# Exploring a minibinder against a phage repressor

The target was a phage repressor from Aurantimonas sp. 22II-16-19i, possibly a single domain of it.

Target sequence: MDVQASAGSGRIAHSETVDAFVAFQEAFLRSIGVNPAFGTILPVSGDSMYPTLSDQDQVLIDTSIDHVVDNALYAVVYSDLVLVKRVQLMRDGSIILSSDNKSAGYVDERVEPHELPSLHIVGRVKAHLRYM

Starting binder: PSREERIKRVNELLEEAKTASRERRLEIVREIIEILKEIAKKEGGKLALLDVEDPEDSPNGGRYLLIFNKKGEQIGVLPLPYEKEKKQ

Folding the sequences together gives this model.
């Protein structure tokens, strides 16, 4: 699944669902540290990242990843699902995918070094959007 | 009020916010949000709140109001004119 972000000068963020397209102005994206060529919008479902993200929020991600930043938010594909998780880097080379909602019984997922090829990190979350 | 009268009011509030107290700035933000919601609603568009995930990298404190038209295109942006208070 490939969704491209667009702002002002001809780029349009697109969700894979039947939702409306969202397009940002390029000057705005650059002002918040997002390269417009690599910015995209993804919807958030559920409460696993509450209170950081709420159901029906959208995340603006930057897909130009050259390294993983410890304890930052990422959009990932794991077990054929697109998820937003906090990524923690462990000394033994494993990665922990954690949910920010600690009160709802969500379980951290440990990805061992030999399992890393089955994990695809799509982009770093740079901003979140809530409609009013 | 007409759309143009509503926009004029938003601009007046923004000017007042430059010298307003912290408490008055919060009231101003609330009023601006309500005005922009009405403009967006009448045009089939949406108002959204955007929070930058790492506000230390944002020149305006990391919170913005964005206005999208009915096609989903950004047609406006307003940095919120108040201090961020993050306590942990």
């Amino acid at each position: 699944m490939d969704v491209q972000a667009s702002a002002g000068s001809g780029r349009i963020a697109h969700s894979e669902t039947v939702d409306a397209f969202v397009a940002f102005q390029e000057a705005f994206l650059r002002s918040i540290g997002v390269n417009p060529a690599f910015g995209t919008i993804l919807p958030v479902s559920g409460d696993s990242m509450y209170p950081t993200l709420s159901d029906q929020d959208q995340v603006l991600i930057d897909t130009s990843i050259d390294h993983v930043v410890d304890n930052a938010l990422y959009a990932v594909v794991y077990s054929d699902l697109v998820l937003v998780k906090r990524v923690q880097l462990m000394r033994d080379g494993s990665i922990i995918l954690s949910s920010d909602n600690k009160s709802a019984g969500y379980v951290d997922e440990r990805v061992e070094p030999h399992e890393l090829p089955s994990l695809h990190i799509v982009g770093r979350v740079k901003a979140h959007l809530r409609y009013m | 009020p007409s759309r143009e009268e509503r926009i004029k009011r938003v601009n007046e509030l923004l000017e007042e916010a430059k010298t307003a107290s912290r408490e008055r700035r919060l009231e101003i933000v609330r009023e601006i949000i309500e005005i922009l919601k009405e403009i967006a609603k009448k045009e089939g568009g949406k108002l959204a709140l955007l929070d930058v995930e790492d506000p230390e990298d944002s020149p305006n404190g990391g919170r913005y109001l964005l206005i999208f038209n009915k096609k989903g295109e950004q047609i406006g942006v307003l940095p919120l004119p108040y201090e961020k208070e993050k306590k942990q």

All structures and binding outcomes here are computed predictions, untested by experiment.

## 1. L47->R + A48->I + Q74->N

On the binder's first strand, L47 hydrogen-bonded to target M132, backbone to backbone, and A48 touched target L129 and Y131. Binder loop residue Q74 lay along target A23 to Q25.

In the model, these swaps appeared to leave the binder far worse at binding. No reliable pose emerged to reveal why. The starting design remained the reference, the best so far.

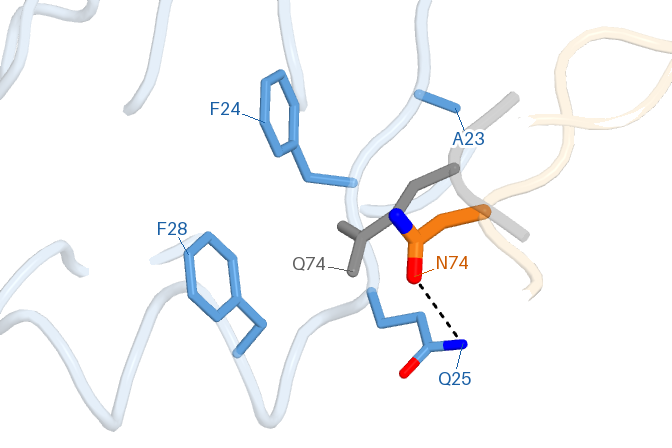
Q74->N beside target A23, F24, Q25 and F28, with the old side chain gray, the new orange and the target blue. Only one of the repeated predictions is pictured each time, with dashes for its possible hydrogen bonds; the text follows the consensus of the predictions, so the two can differ.

## 2. G45->L + D51->E + S58->A

Binder D51, on the first strand, paired its backbone with target H128. Loop residues G45 and S58 had no lasting target contacts.

Binding-wise, the mutant was predicted to be improved, and it became the reference. E51 kept the pairing, while binder E53 gained packing against target V125 and A127, and binder D57 formed a salt bridge with target K126. The benefit may have been indirect, through a repositioned loop.

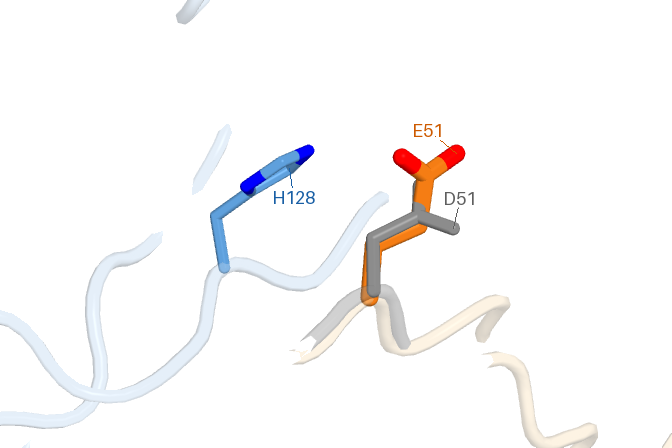
D51->E beside target H128.

## 3. I33->W + K37->L + A48->Q

On the binder's second helix, I33 touched target M132 and K37 had no steady partner. Binder A48 rested against target Y131.

Next to the reference, this mutant was predicted to bind much worse. Q48 hydrogen-bonded to target Q58 and touched L129 to Y131, but binder E53 lost its recently gained packing. Extra bulk may have shifted the strand.

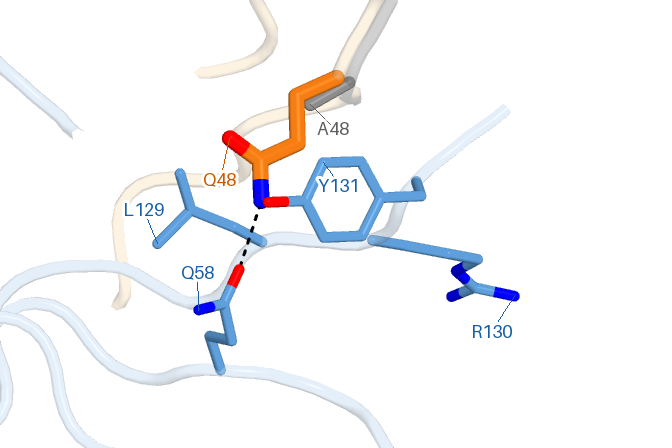
A48->Q among target Q58, L129, R130 and Y131.

## 4. L47->D + L50->I + E53->Q

Binder L47 lay against target M132, and first-strand L50 against target F28, A127 and L129. Binder loop residue E53 hydrogen-bonded to target K126 and H128.

The mutant greatly underperformed the reference in predicted binding, and its pose was uncertain. Charge at 47, altered branching at 50 or lost charge at 53 could each have contributed.

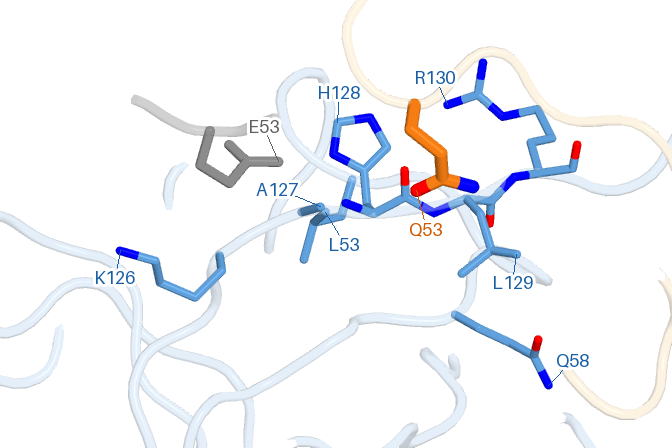
E53->Q, overlaid on the reference pose, near target Q58 and K126 to R130.

## 5. I33->R + A48->W + E53->N

Binder I33 touched target M132, A48 met target Y131, and E53 packed against target L73 and V125 to A127.

When these swaps were modeled, the complex was strongly destabilized. W48 reached target Q58, L129 and Y131, while binder F68 lost the latter two, suggesting crowding. N53 made hydrogen bonds but no longer reached target L73, and R33 only grazed target M132.

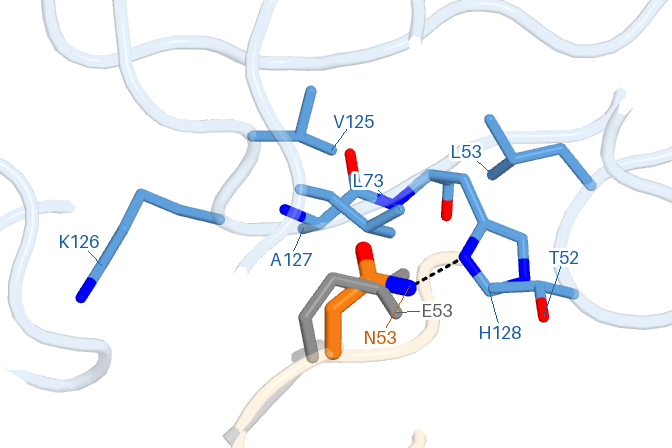
E53->N near target L73 and V125 to H128.

## 6. L47->Q + V52->Y + D54->N

Binder L47 contacted target M132, first-strand V52 touched target I32, and loop residue D54 formed a salt bridge with target R124.

With these swaps, the binder's predicted hold loosened. Q47 kept its contacts and Y52 added a hydrogen bond to the backbone of target I32, but neutral N54 lost the salt bridge. That loss, or greater polarity at 47 and 52, may have outweighed the gain.

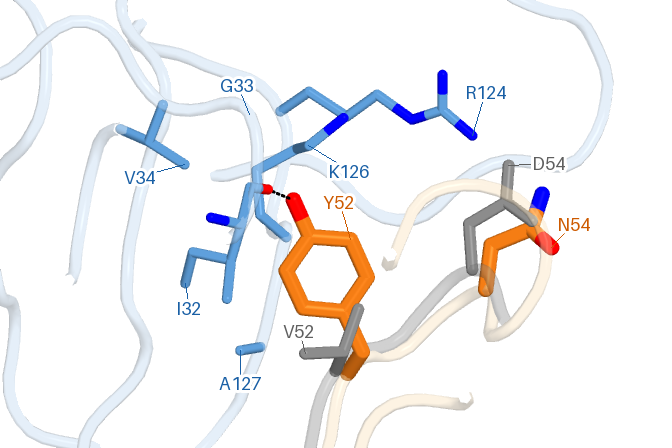
V52->Y + D54->N near target I32, V34, R124 and K126.

## 7. L36->M + K46->I + V52->M

Binder L36, on the second helix, and K46, on the first strand, had no steady target contacts. Binder V52 touched target I32.

The model suggested better binding, and this mutant became the reference. I46 packed against target Y131, M52 retained target I32, and binder E53 gained a salt bridge with target R86 while shedding some packing. Isoleucine favors strands and suits an aromatic neighbor, so it plausibly helped, though its effect was not isolated.

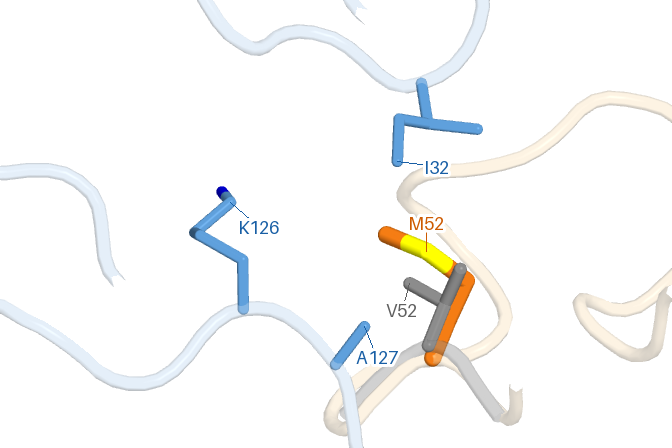
V52->M beside target I32, K126 and A127.

## 8. L49->W + Y64->L + G72->A

Binder L49, on the first strand, paired its backbone with target R130, as loop residue G72 did with target A23. On the binder's second strand, Y64 covered target F28 and I32.

Predicted binding was impaired. Both backbone pairings survived and W49 reached target M132, but L64 lost target I32. Leucine may have covered this hydrophobic helix face less well than a ring.

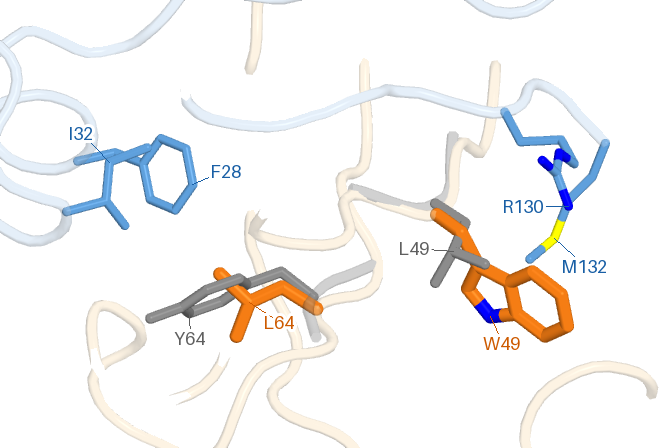
L49->W + Y64->L near target F28, I32, R130 and M132.

## 9. L50->Q + Y64->V + G72->S

Binder L50 nestled among target F24, F28, A127 and L129. Binder Y64 shared target F28, and G72 bonded to target A23.

Compared with the reference, the mutant was expected to bind far worse, with no dependable pose. Polar glutamine and small valine probably suited the hydrophobic patch around target F28 poorly.

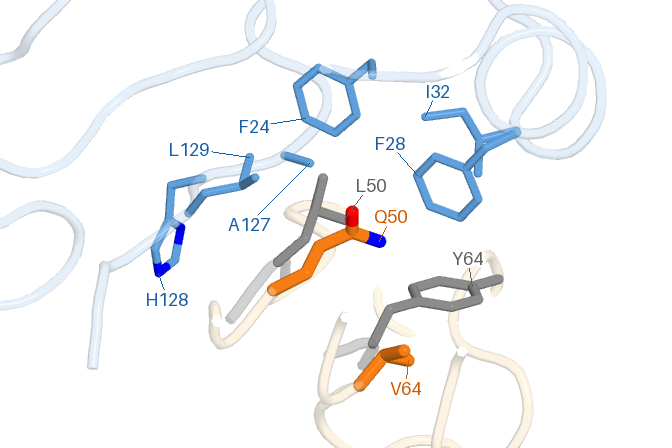
L50->Q + Y64->V near target F24, F28, I32 and L129.

## 10. M52->W + K71->V + Q74->Y

Binder M52 touched target I32, loop residue K71 had no regular partner, and Q74 hydrogen-bonded to target A23 and Q25.

In predicted binding, the mutant fell far short of the reference. W52 touched more of the target, and Y74 packed against target F24, A27 and F28. However, the hydrogen bonds from binder positions 72 and 74 disappeared, and added bulk apparently could not replace them.

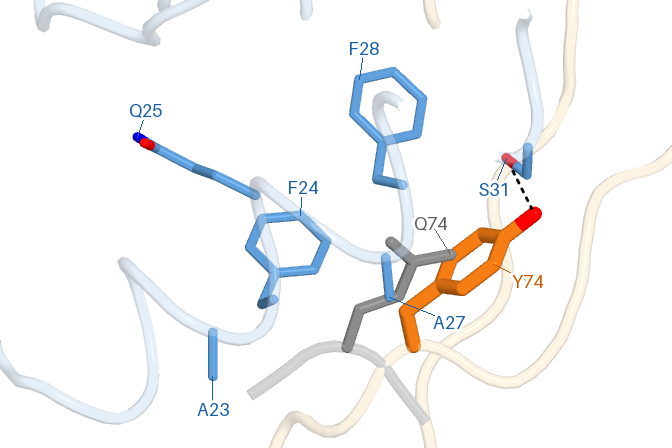
Q74->Y near target A23 to Q25, A27 and F28.

## 11. A48->V + L49->P + Y64->F

Binder A48 touched target L129 and Y131, L49 paired with target R130, and Y64 covered target F28 and I32.

The modeled complex was destabilized. The swapped positions kept their partners, but binder L47 lost its backbone bond to target M132, and binder I46 left target Y131. Proline, which lacks a backbone NH, may have distorted the strand, or valine may have crowded it.

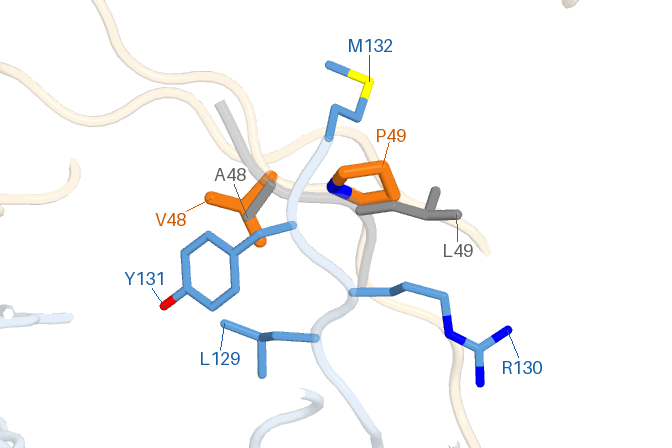
A48->V + L49->P along target L129 to M132.

## 12. I46->F + D54->E + Y64->F

Binder I46 lay against target Y131, D54 brushed target K126, and Y64 met target F28 and I32.

The binder's predicted grip was essentially unchanged, so the reference stayed. F46 additionally reached target V22, while binder E53 and D57 lost their salt bridges. F64 kept both partners, suggesting that the ring mattered more than the hydroxyl.

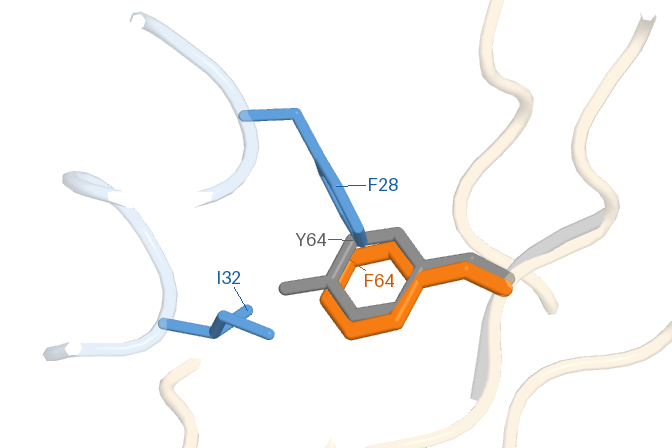
Y64->F beside target F28 and I32.

## 13. I33->E + L65->Y + F68->L

Binder I33 touched target M132, which second-strand L65 only skimmed. Further along that strand, F68 contacted target V22 and F24.

In the model, the mutant appeared to bind no better or worse, and it was not kept. E33 and Y65 both packed against target M132, while L68 retained only target V22. These positions may have been tolerant, or gains and losses may have canceled.

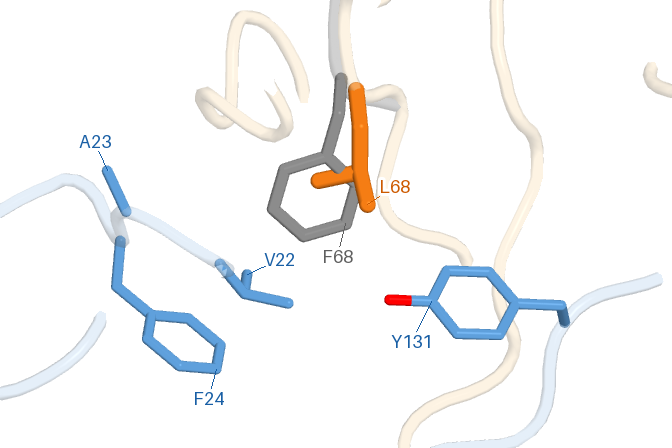
F68->L near target V22, F24 and Y131.

## 14. K37->R + L49->V + Y64->R

Binder K37 had no steady contact, L49 paired with target R130, and Y64 covered target F28 and I32.

Computed binding was impaired. R37 and V49 reached target M132, but binder I33 lost it. R64 lost target I32, as leucine had, again suggesting a preference for an aromatic ring.

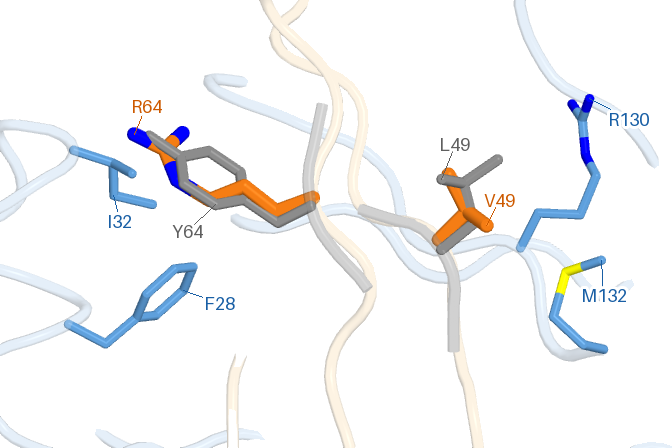
L49->V + Y64->R near target F28, I32, R130 and M132.

## 15. I46->L + D57->S + L65->Y

Binder I46 touched target Y131, loop residue D57 formed a salt bridge with target K126, and L65 grazed target M132.

The mutant was predicted to bind much worse than the reference. L46 kept its partner and Y65 packed against target M132, which binder I33 lost. S57 gave up the salt bridge. Since mutant 12 also lost that bridge and mutant 13 tolerated Y65, the contacts did not explain so large a drop.

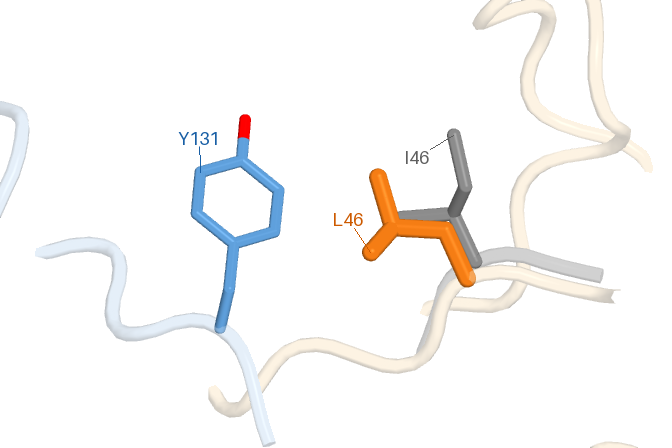
I46->L beside target Y131.

## 16. L50->N + Y64->L + K71->R

Binder L50 and Y64 flanked target F28, while K71 made no lasting contact.

Predicted binding lagged far behind the reference, and no trustworthy pose formed. Y64->L had still allowed a pose in mutant 8, casting suspicion on polar asparagine in the hydrophobic pocket around binder position 50.

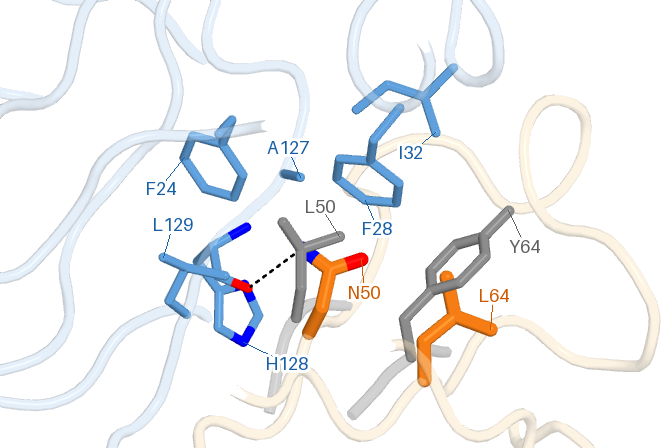
L50->N + Y64->L near target F24, F28, I32 and L129.

## The final design

Mutant 7 was best overall, carrying L36->M + G45->L + K46->I + D51->E + V52->M + S58->A. It had a confidently modeled interface and was predicted to bind far better than the starting design.

Final binder: PSREERIKRVNELLEEAKTASRERRLEIVREIIEIMKEIAKKEGLILALLEMEDPEDAPNGGRYLLIFNKKGEQIGVLPLPYEKEKKQ

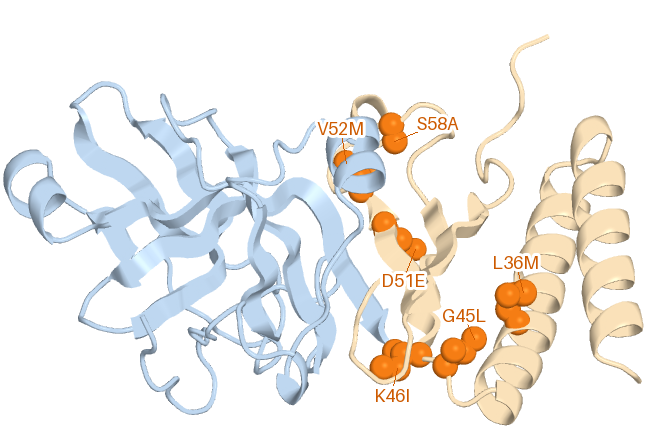
The final complex, with the target pale blue, the binder pale orange and the changed side chains as orange spheres.

## What this target wants

Because swaps always came in groups, these preferences are inferences. The predictions favored a binder strand, residues 47 to 53, paired backbone to backbone with target K126 to M132. Along it, they favored leucine at 47, small alanine at 48 and especially leucine at 50, where even isoleucine accompanied a steep decline.

The target's hydrophobic patch of F24, F28 and I32 suited binder L50, L66, V77, a flexible methionine at 52 and an aromatic ring at 64. Isoleucine or phenylalanine at binder 46 could cover target Y131. At the edges, the predictions favored acidic binder E53 and D57 near target R86 and K126, and binder G72 and Q74 hydrogen-bonding along target A23 to Q25.

They argued against polar side chains at binder 47 or 50, bulk at 48, proline within the pairing strand, large rings at 52, and trading the hydrogen bonds of Q74 for extra packing.